Side-chain changes in a nanobody modelled against a hydrogenase maturation protease

The target was a hydrogenase maturation protease from Methanomicrobiales, possibly a single domain of the full protein.

Target sequence: MADKKTRIIACGNPLMGNDGVGPAVLDCLLADHPDLDAVEGGLGGLGLLPLIEDYDRVIIIDAMTGYGRKGDVRIFREPPDSRFFPMSLHDIGVVEALAVAKEIGYTTEVIIIAVEGGVIDTFGDTLDPEVRAVVPRVCRMVLEEWEKG

Starting nanobody (VHH): QVQLVESGGGSVQAGGSLRLSCAASGSIDGLSLMGWFRQAPGKEREGVAALDLGEDILYYADSVKGRFTVSLDNAKNTVYLQMNSLKPEDTALYYCAAMGYTLDEDGTPSPQIYWGQGTQVTVSA

The two are predicted to dock like this:
């Protein structure tokens, strides 16, 4: 089989309210698919480079802010334009890491599945109802993207 | 391994004050966040206040803003929660919590969340 080597990477802080959506989707994935190559990405940044280095394709799950209503889901098949990237998608570290990866010659295809979390300023280990409600759908979306590879 | 030990709980009349302490020990160099949760009987645990351990970034639940203050004593590795103008609604078991990431041999981050045993705060009308 000549399938692409694909990894799923869930980013976010589980103690910062809706920033925990990535970890929540990861829990959903691993509950039904414990052998899936799905790992925590932490808060992003250059620590992502070792996680993507040997993969043909990665699917990144992360929170976003300012792209819609709380609970909205978007798929970025190309990294967002950094000139207009909202700081609240602490993905400045993710986008920066992906830019470094490209500069140093990584050819990994990157798909970002992002969930709108609104303003992330709440210390808490729970998701708002609107965000929690979409976790099962995002979990299915990640599996569908994984299967395309 | 990180251990968190709370102290300072007790009973107080409404309008009174208490100061909670959370002493951290063990492998504390990797911690990035410390804070306080509380749980009243029959209710979900909720975040109260937290401190970023390298910055002056503070987080507060709306219900405690202006009444509670979180602070850090670096020399003692201790986080405090000063609770003023206490209300009966503040009655709960208060837990210290801390978070950091460890890396496995492959560089994969693993979030580590540590909890204390809890200290009771009771506010009578």
């Amino acid at each position: 089989m000549a399938d692409k080597k694909t990894r799923i990477i869930a980013c976010g802080n589980p103690l910062m309210g809706n920033d925990g959506v990535g970890p929540a989707v990861l829990d959903c994935l691993l509950a039904d698919h414990p052998d899936l190559d799905a790992v925590e990405g932490g808060l992003g940044g250059l620590g992502l480079l070792p996680l993507i280095e040997d993969y043909d394709r990665v699917i990144i799950i992360d929170a976003m802010t300012g792209y819609g209503r709380k609970g909205d889901v978007r798929i970025f098949r190309e990294p967002p334009d950094s000139r207009f990237f909202p700081m609240s998608l602490h993905d400045i570290g993710v986008v920066e890491a992906l830019a470094v990866a490209k500069e140093i010659g990584y050819t990994t295809e990157v798909i970002i599945i992002a969930v709108e979390g609104g303003v992330i300023d709440t210390f808490g280990d729970t998701l708002d109802p609107e965000v929690r409600a979409v976790v099962p759908r995002v979990c299915r979306m990640v599996l569908e993207e994984w299967e395309k590879g | 391994q990180v251990q968190l030990v709370e102290s300072g709980g007790g009973s107080v009349q409404a309008g009174g004050s208490l100061r909670l302490s959370c002493a951290a020990s063990g492998s504390i160099d990797g911690l990035s966040l410390m804070g306080w949760f509380r749980q009243a009987p029959g209710k979900e645990r909720e975040g109260v206040a937290a401190l970023d351990l390298g910055e002056d970034i503070l987080y507060y639940a709306d219900s405690v803003k202006g009444r509670f203050t979180v602070s850090l004593d670096n020399a003692k590795n201790t986080v405090y929660l000063q609770m003023n103008s206490l209300k009966p609604e503040d009655t709960a078991l208060y837990y210290c919590a801390a978070m950091g990431y460890t890396l496995d041999e492959d560089g994969t981050p693993s979030p580590q969340i540590y909890w204390g045993q809890g200290t009771q705060v009771t506010v009578s009308a």

The site comprised the target's loops at G12–M16, G41–L43 and D121–D125, with strand residue E40 and helical L51 nearby. Numbering runs sequentially along each chain rather than by an antibody scheme. All structures were computed, so every effect on binding is a prediction, not a measurement. Each step made swaps in the working design, the best binder up to that point.

1. G35K, Y101T, P109M and I113R were made together. In CDR1, G35 had grazed target F123. In CDR3, Y101 had hydrogen-bonded to the target's G12 backbone and touched G42, P109 had met target E40, G41 and L51, and I113 had covered target P14 and L15. For this binder, the set was predicted to hinder binding severely and was discarded. No reliable pose emerged. Positive charges beside nonpolar target residues may have been costly, but no swap was isolated.

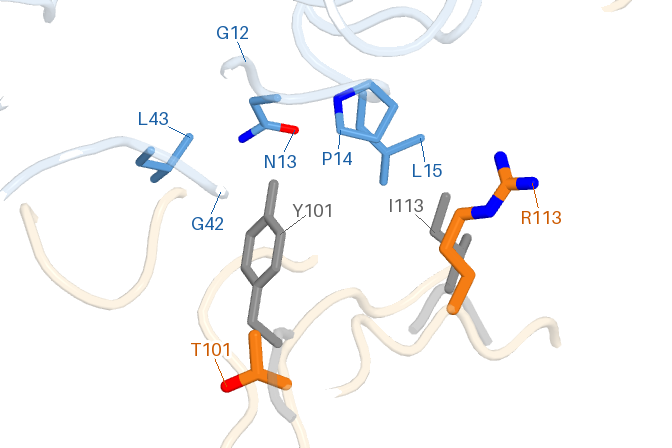
I113R and Y101T, overlaid on the earlier pose near target G12, P14, L15 and G42, with old side chains gray, new ones orange and target residues blue. Here and below, any dashes link polar atoms that lie close in one sampled model; the discussion ignores those that don't recur across predictions.

2. L33M, T108L, P109I and S110R came next. L33 had touched target L15 and F123, T108 target V39, and P109 target E40, G41 and L51, while S110 lacked a steady partner. The variant's predicted affinity was roughly maintained, and the starting design stayed. M33 added target M16 and L108 kept V39, but I109 only brushed E40 and R110 engaged nothing consistently. Gains and losses may have cancelled.

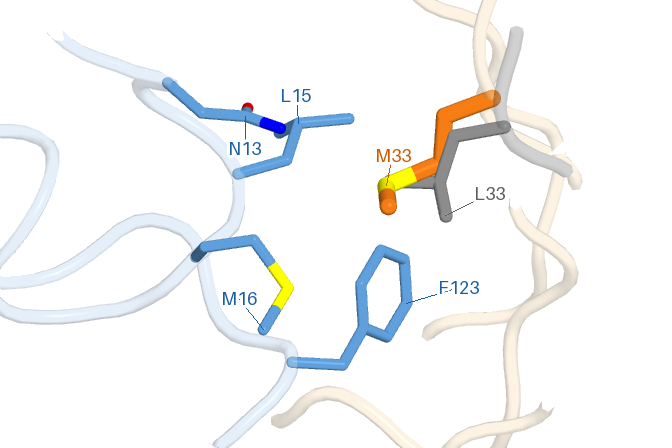
L33M with target N13, L15, M16 and F123.

3. Y59W, Y101S, T108S and P111A were combined. Y59 in CDR2 had rested on target M16 and F123; the other three had met target G12 and G42, V39, and E40, respectively. Given these swaps, the binder was expected to bind far worse, and they were dropped. The complex could not be modelled confidently. Shrinking three contacting side chains while enlarging another plausibly spoiled the fit.

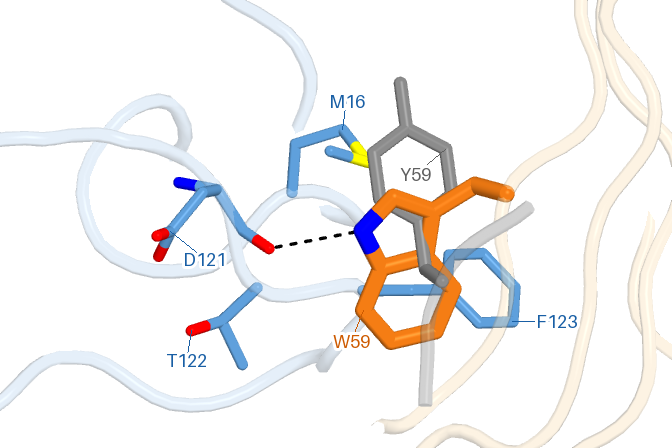
Y59W with target M16, D121 and F123.

4. G54L altered a CDR2 position without steady contact, and Y101Q replaced the tyrosine beside target G12 and G42. The pair helped predicted binding and entered the working design. L54 brushed target L43, and Q101 only skimmed G41 and G42. Binder F37 gained target L15, P111 gained G42, and M99 traded L15 for L43. The tyrosine's hydrogen bond was thus dispensable here, and the benefit may have come from resettling of the wider interface.

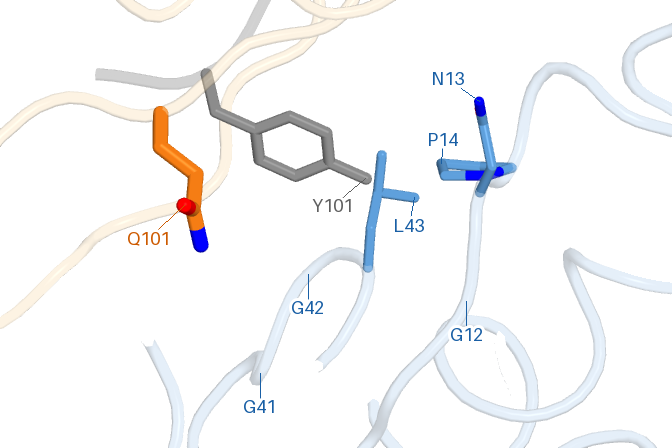
Y101Q with target G12, G41, G42 and L43.

5. Y59I and Q101N shortened side chains that had touched target M16 and D121, and G41 and G42, respectively. Computed affinity decreased, and neither was kept. I59 held M16 and exchanged D121 for F123, N101 had no consistent contact, and binder M99 lost target L43. Reduced reach at either position could account for this.

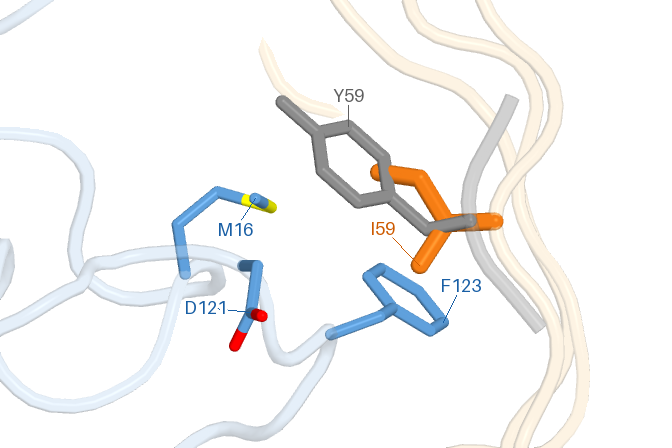
Y59I with target M16, D121 and F123.

6. L33M was paired with P111Q. L33 had lain against target L15, M16 and F123, and P111 against E40 and G42. With both swaps, the binder was expected to bind better, and they were adopted. M33 kept the same partners, as did Q111, which also hydrogen-bonded to the target's G12 backbone and, through its own backbone, to E40. Binder T108 regained target V39. Proline lacks a backbone NH, so replacing it probably allowed the E40 bond, although neither swap was tested alone.

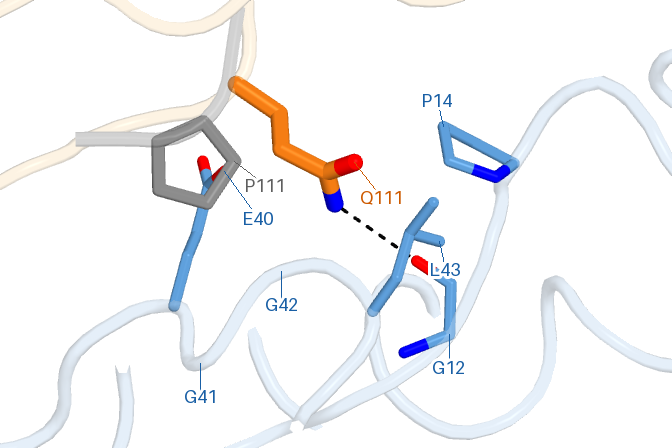
P111Q with target G12, E40 and G42.

7. G30D, L53I, M99L and P109I followed. G30 and L53 had no steady partners, M99 had touched target N13 and P14, and P109 target L51. For this binder, the set helped modelled binding and was carried forward. D30 and I53 remained unengaged, L99 kept only P14, and I109 spanned G41 and L51. Binder Q101 gained a hydrogen bond to the target's L43 backbone, while T108 lost V39 and Q111 lost its packing with E40. The isoleucine's fit and the new bond may have outweighed those losses, but credit could not be assigned.

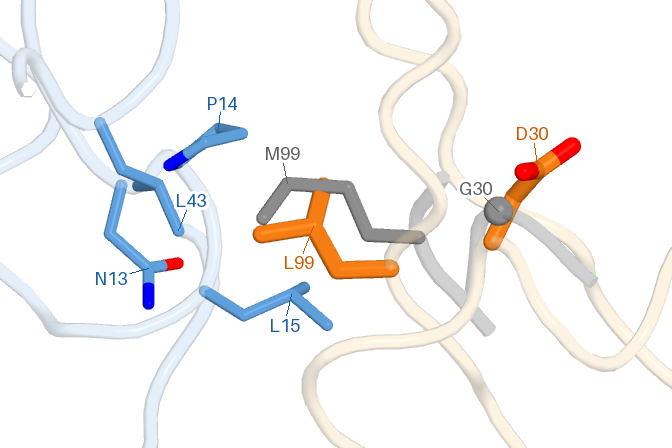
M99L and G30D, with target N13, P14, L15 and L43.

8. I109K alone replaced the isoleucine lying on target G41 and L51. The variant's predicted affinity fell, so isoleucine stayed. K109 touched target G47 instead. Binder Q111 recovered packing with target E40, but Q101 lost its bond to L43. A flexible, charged chain probably suited this nonpolar patch less well, and it formed no salt bridge with nearby E40.

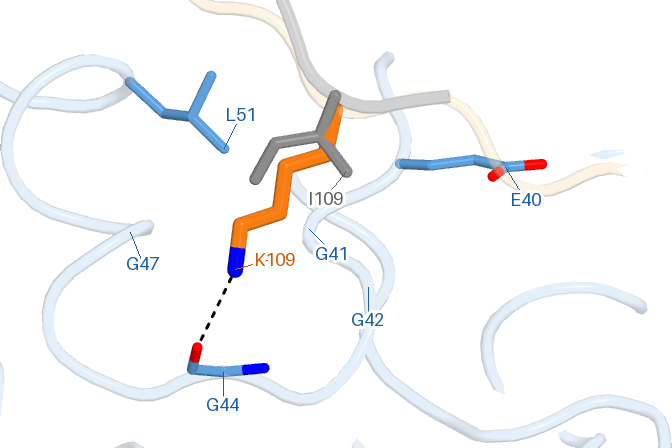
I109K with target E40, G41, G47 and L51.

9. M33R and E55N changed the methionine touching target M16 and F123 and a CDR2 glutamate with no steady partner. Given this pair, the binder was predicted to bind far worse, and it was rejected. No dependable pose was found. Arginine's charge against a hydrophobic patch was the likelier cause, though E55N could not be excluded.

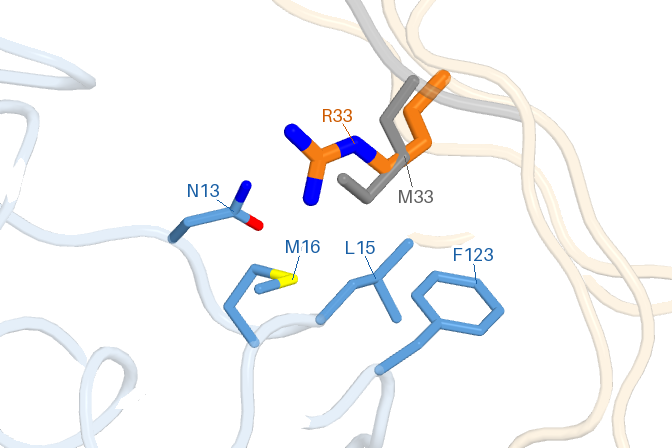
M33R with target L15, M16 and F123.

10. Y59Q, L99F, I109V and I113V were introduced. Y59 had touched target M16 and D121, L99 target P14, I109 target G41 and L51, and I113 target P14 and L15. The set strongly hindered predicted binding and was dropped. Q59 retained only M16, V109 met E40 and L51, and V113 kept its partners. F99 spread across target N13, P14, L15 and L43, while binder Q111 regained packing with E40 but lost its G12 bond. Despite its broader contact, the ring may have crowded the loop, or the three smaller side chains may have fitted more loosely.

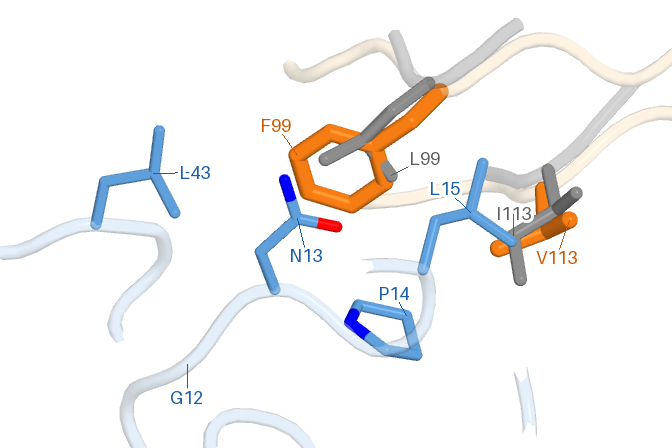
L99F and I113V with target G12, N13, P14, L15 and L43.

11. G107L added a side chain where CDR3 had grazed target P50 and L51. Modelled affinity was essentially maintained, and the swap was not adopted. L107 settled against P50 alone, a contact that apparently offered little net benefit.

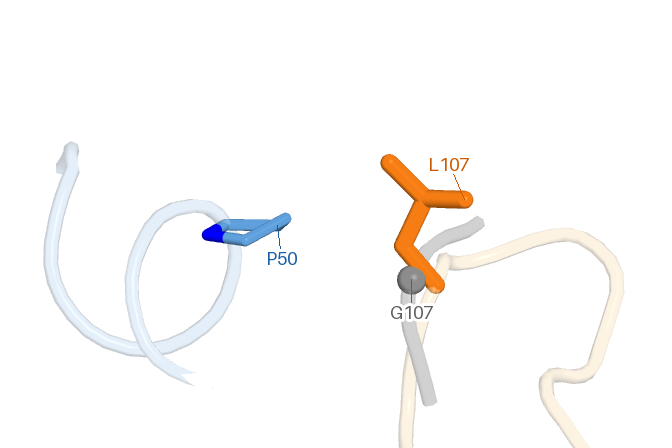
G107L with target P50.

12. A50F enlarged the CDR2 alanine that sat against target F123. With this swap, the binder was expected to bind much worse, so alanine remained. F50 touched target L15 and F123, but binder M33 lost F123 and Y59 shifted from D121 to F123. The added ring probably took up space that the target's phenylalanine needed, disturbing its neighbours.

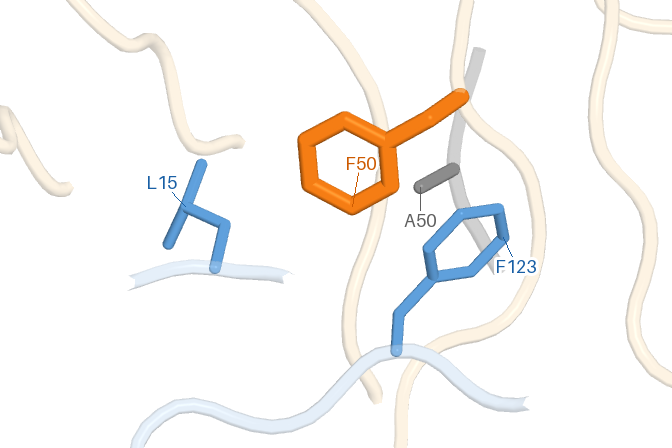
A50F with target L15 and F123.

13. S32R, G35N, I57V and Y59L were made together. The first three positions had lightly touched target L43, F123 and L89, respectively, and Y59 had met M16 and D121. For this binder, the set was predicted to hinder binding greatly and was discarded. R32 and V57 kept their light contacts, and L59 only skimmed M16 and F123. N35 touched target L15 and hydrogen-bonded to its backbone, and binder G47 formed a backbone bond with target F123, but M33 lost F123. The new bonds seemingly failed to offset poorer packing around that ring.

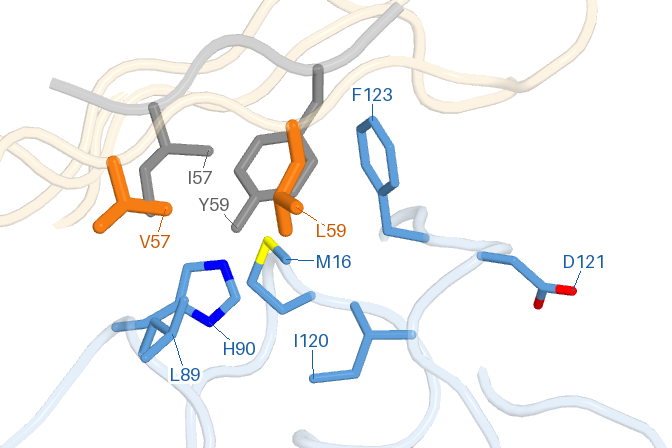
Y59L and I57V with target M16, L89, D121 and F123.

14. Q111T replaced the glutamine that had hydrogen-bonded to target G12 and E40 and touched G42. The variant's computed affinity was about unchanged, and glutamine stayed. T111 kept the backbone bond to E40, added a side-chain bond to it, and touched target P14. These contacts appeared to compensate for losing G12 and G42.

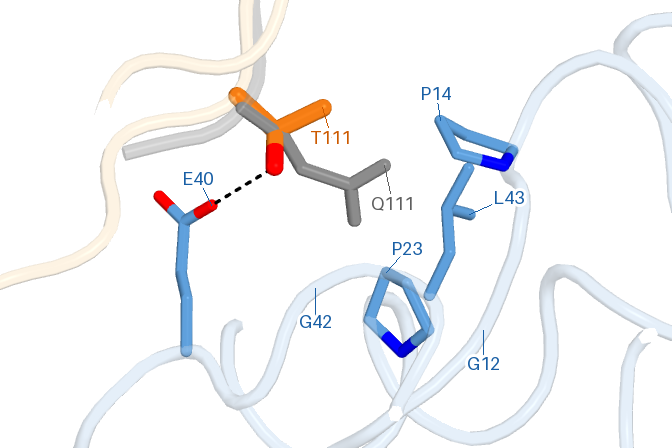
Q111T with target G12, P14, E40 and G42.

15. S32I changed the CDR1 serine that had grazed target L43. Given this swap, the binder was predicted to bind better, and it was kept. I32 rested firmly against L43, and binder L99 gained target L15. The branched hydrocarbon probably covered the leucine better than a small hydroxyl could.

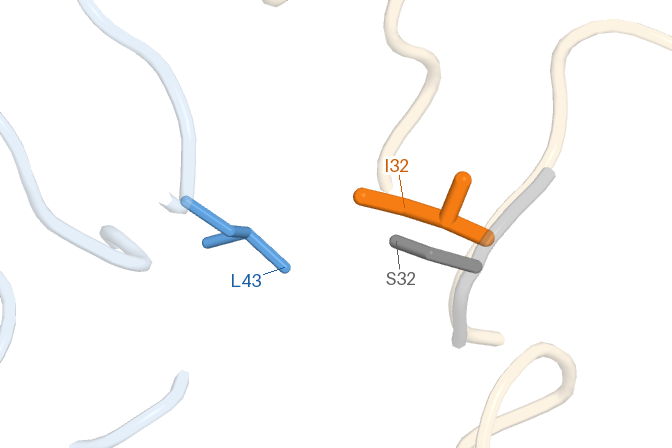
S32I with target L43.

The design from step 15 was the best overall, with a confidently modelled interface and far better predicted binding than the start. It carried G30D, S32I, L33M, L53I, G54L, M99L, Y101Q, P109I and P111Q.

Final sequence: QVQLVESGGGSVQAGGSLRLSCAASGSIDDLIMMGWFRQAPGKEREGVAALDILEDILYYADSVKGRFTVSLDNAKNTVYLQMNSLKPEDTALYYCAALGQTLDEDGTISQQIYWGQGTQVTVSA

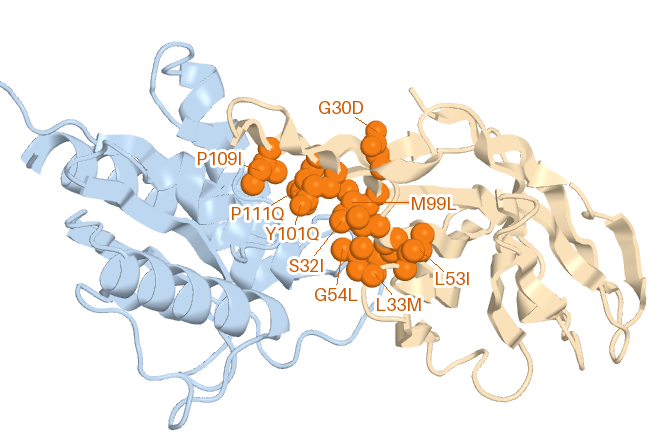
The final complex, with the target pale blue, the binder pale orange and side chains differing from the start as orange spheres.

The predictions favored moderately sized hydrophobic side chains over the target's nonpolar surfaces: binder I32 on L43, M33 on M16 and F123, L99 and I113 on P14 and L15, and I109 on G41, G47 and L51. Target F123 was best accommodated by a small binder residue at position 50, with F37 alongside. Binder Y59 met target M16 and D121, and every variant replacing it fared worse, though always with other swaps present. Polar groups suited binder position 111, where glutamine or threonine hydrogen-bonded to target E40, and framework R45, which formed a salt bridge with target D125 beside binder W115. The models argued against a bulky ring at binder position 50 and lysine at 109. Less directly, they disfavored positive charge at 33, 35 or 113 and side chains shorter than glutamine at 101. Added contacts were no guarantee of better predicted binding, particularly when existing packing around target F123 was lost.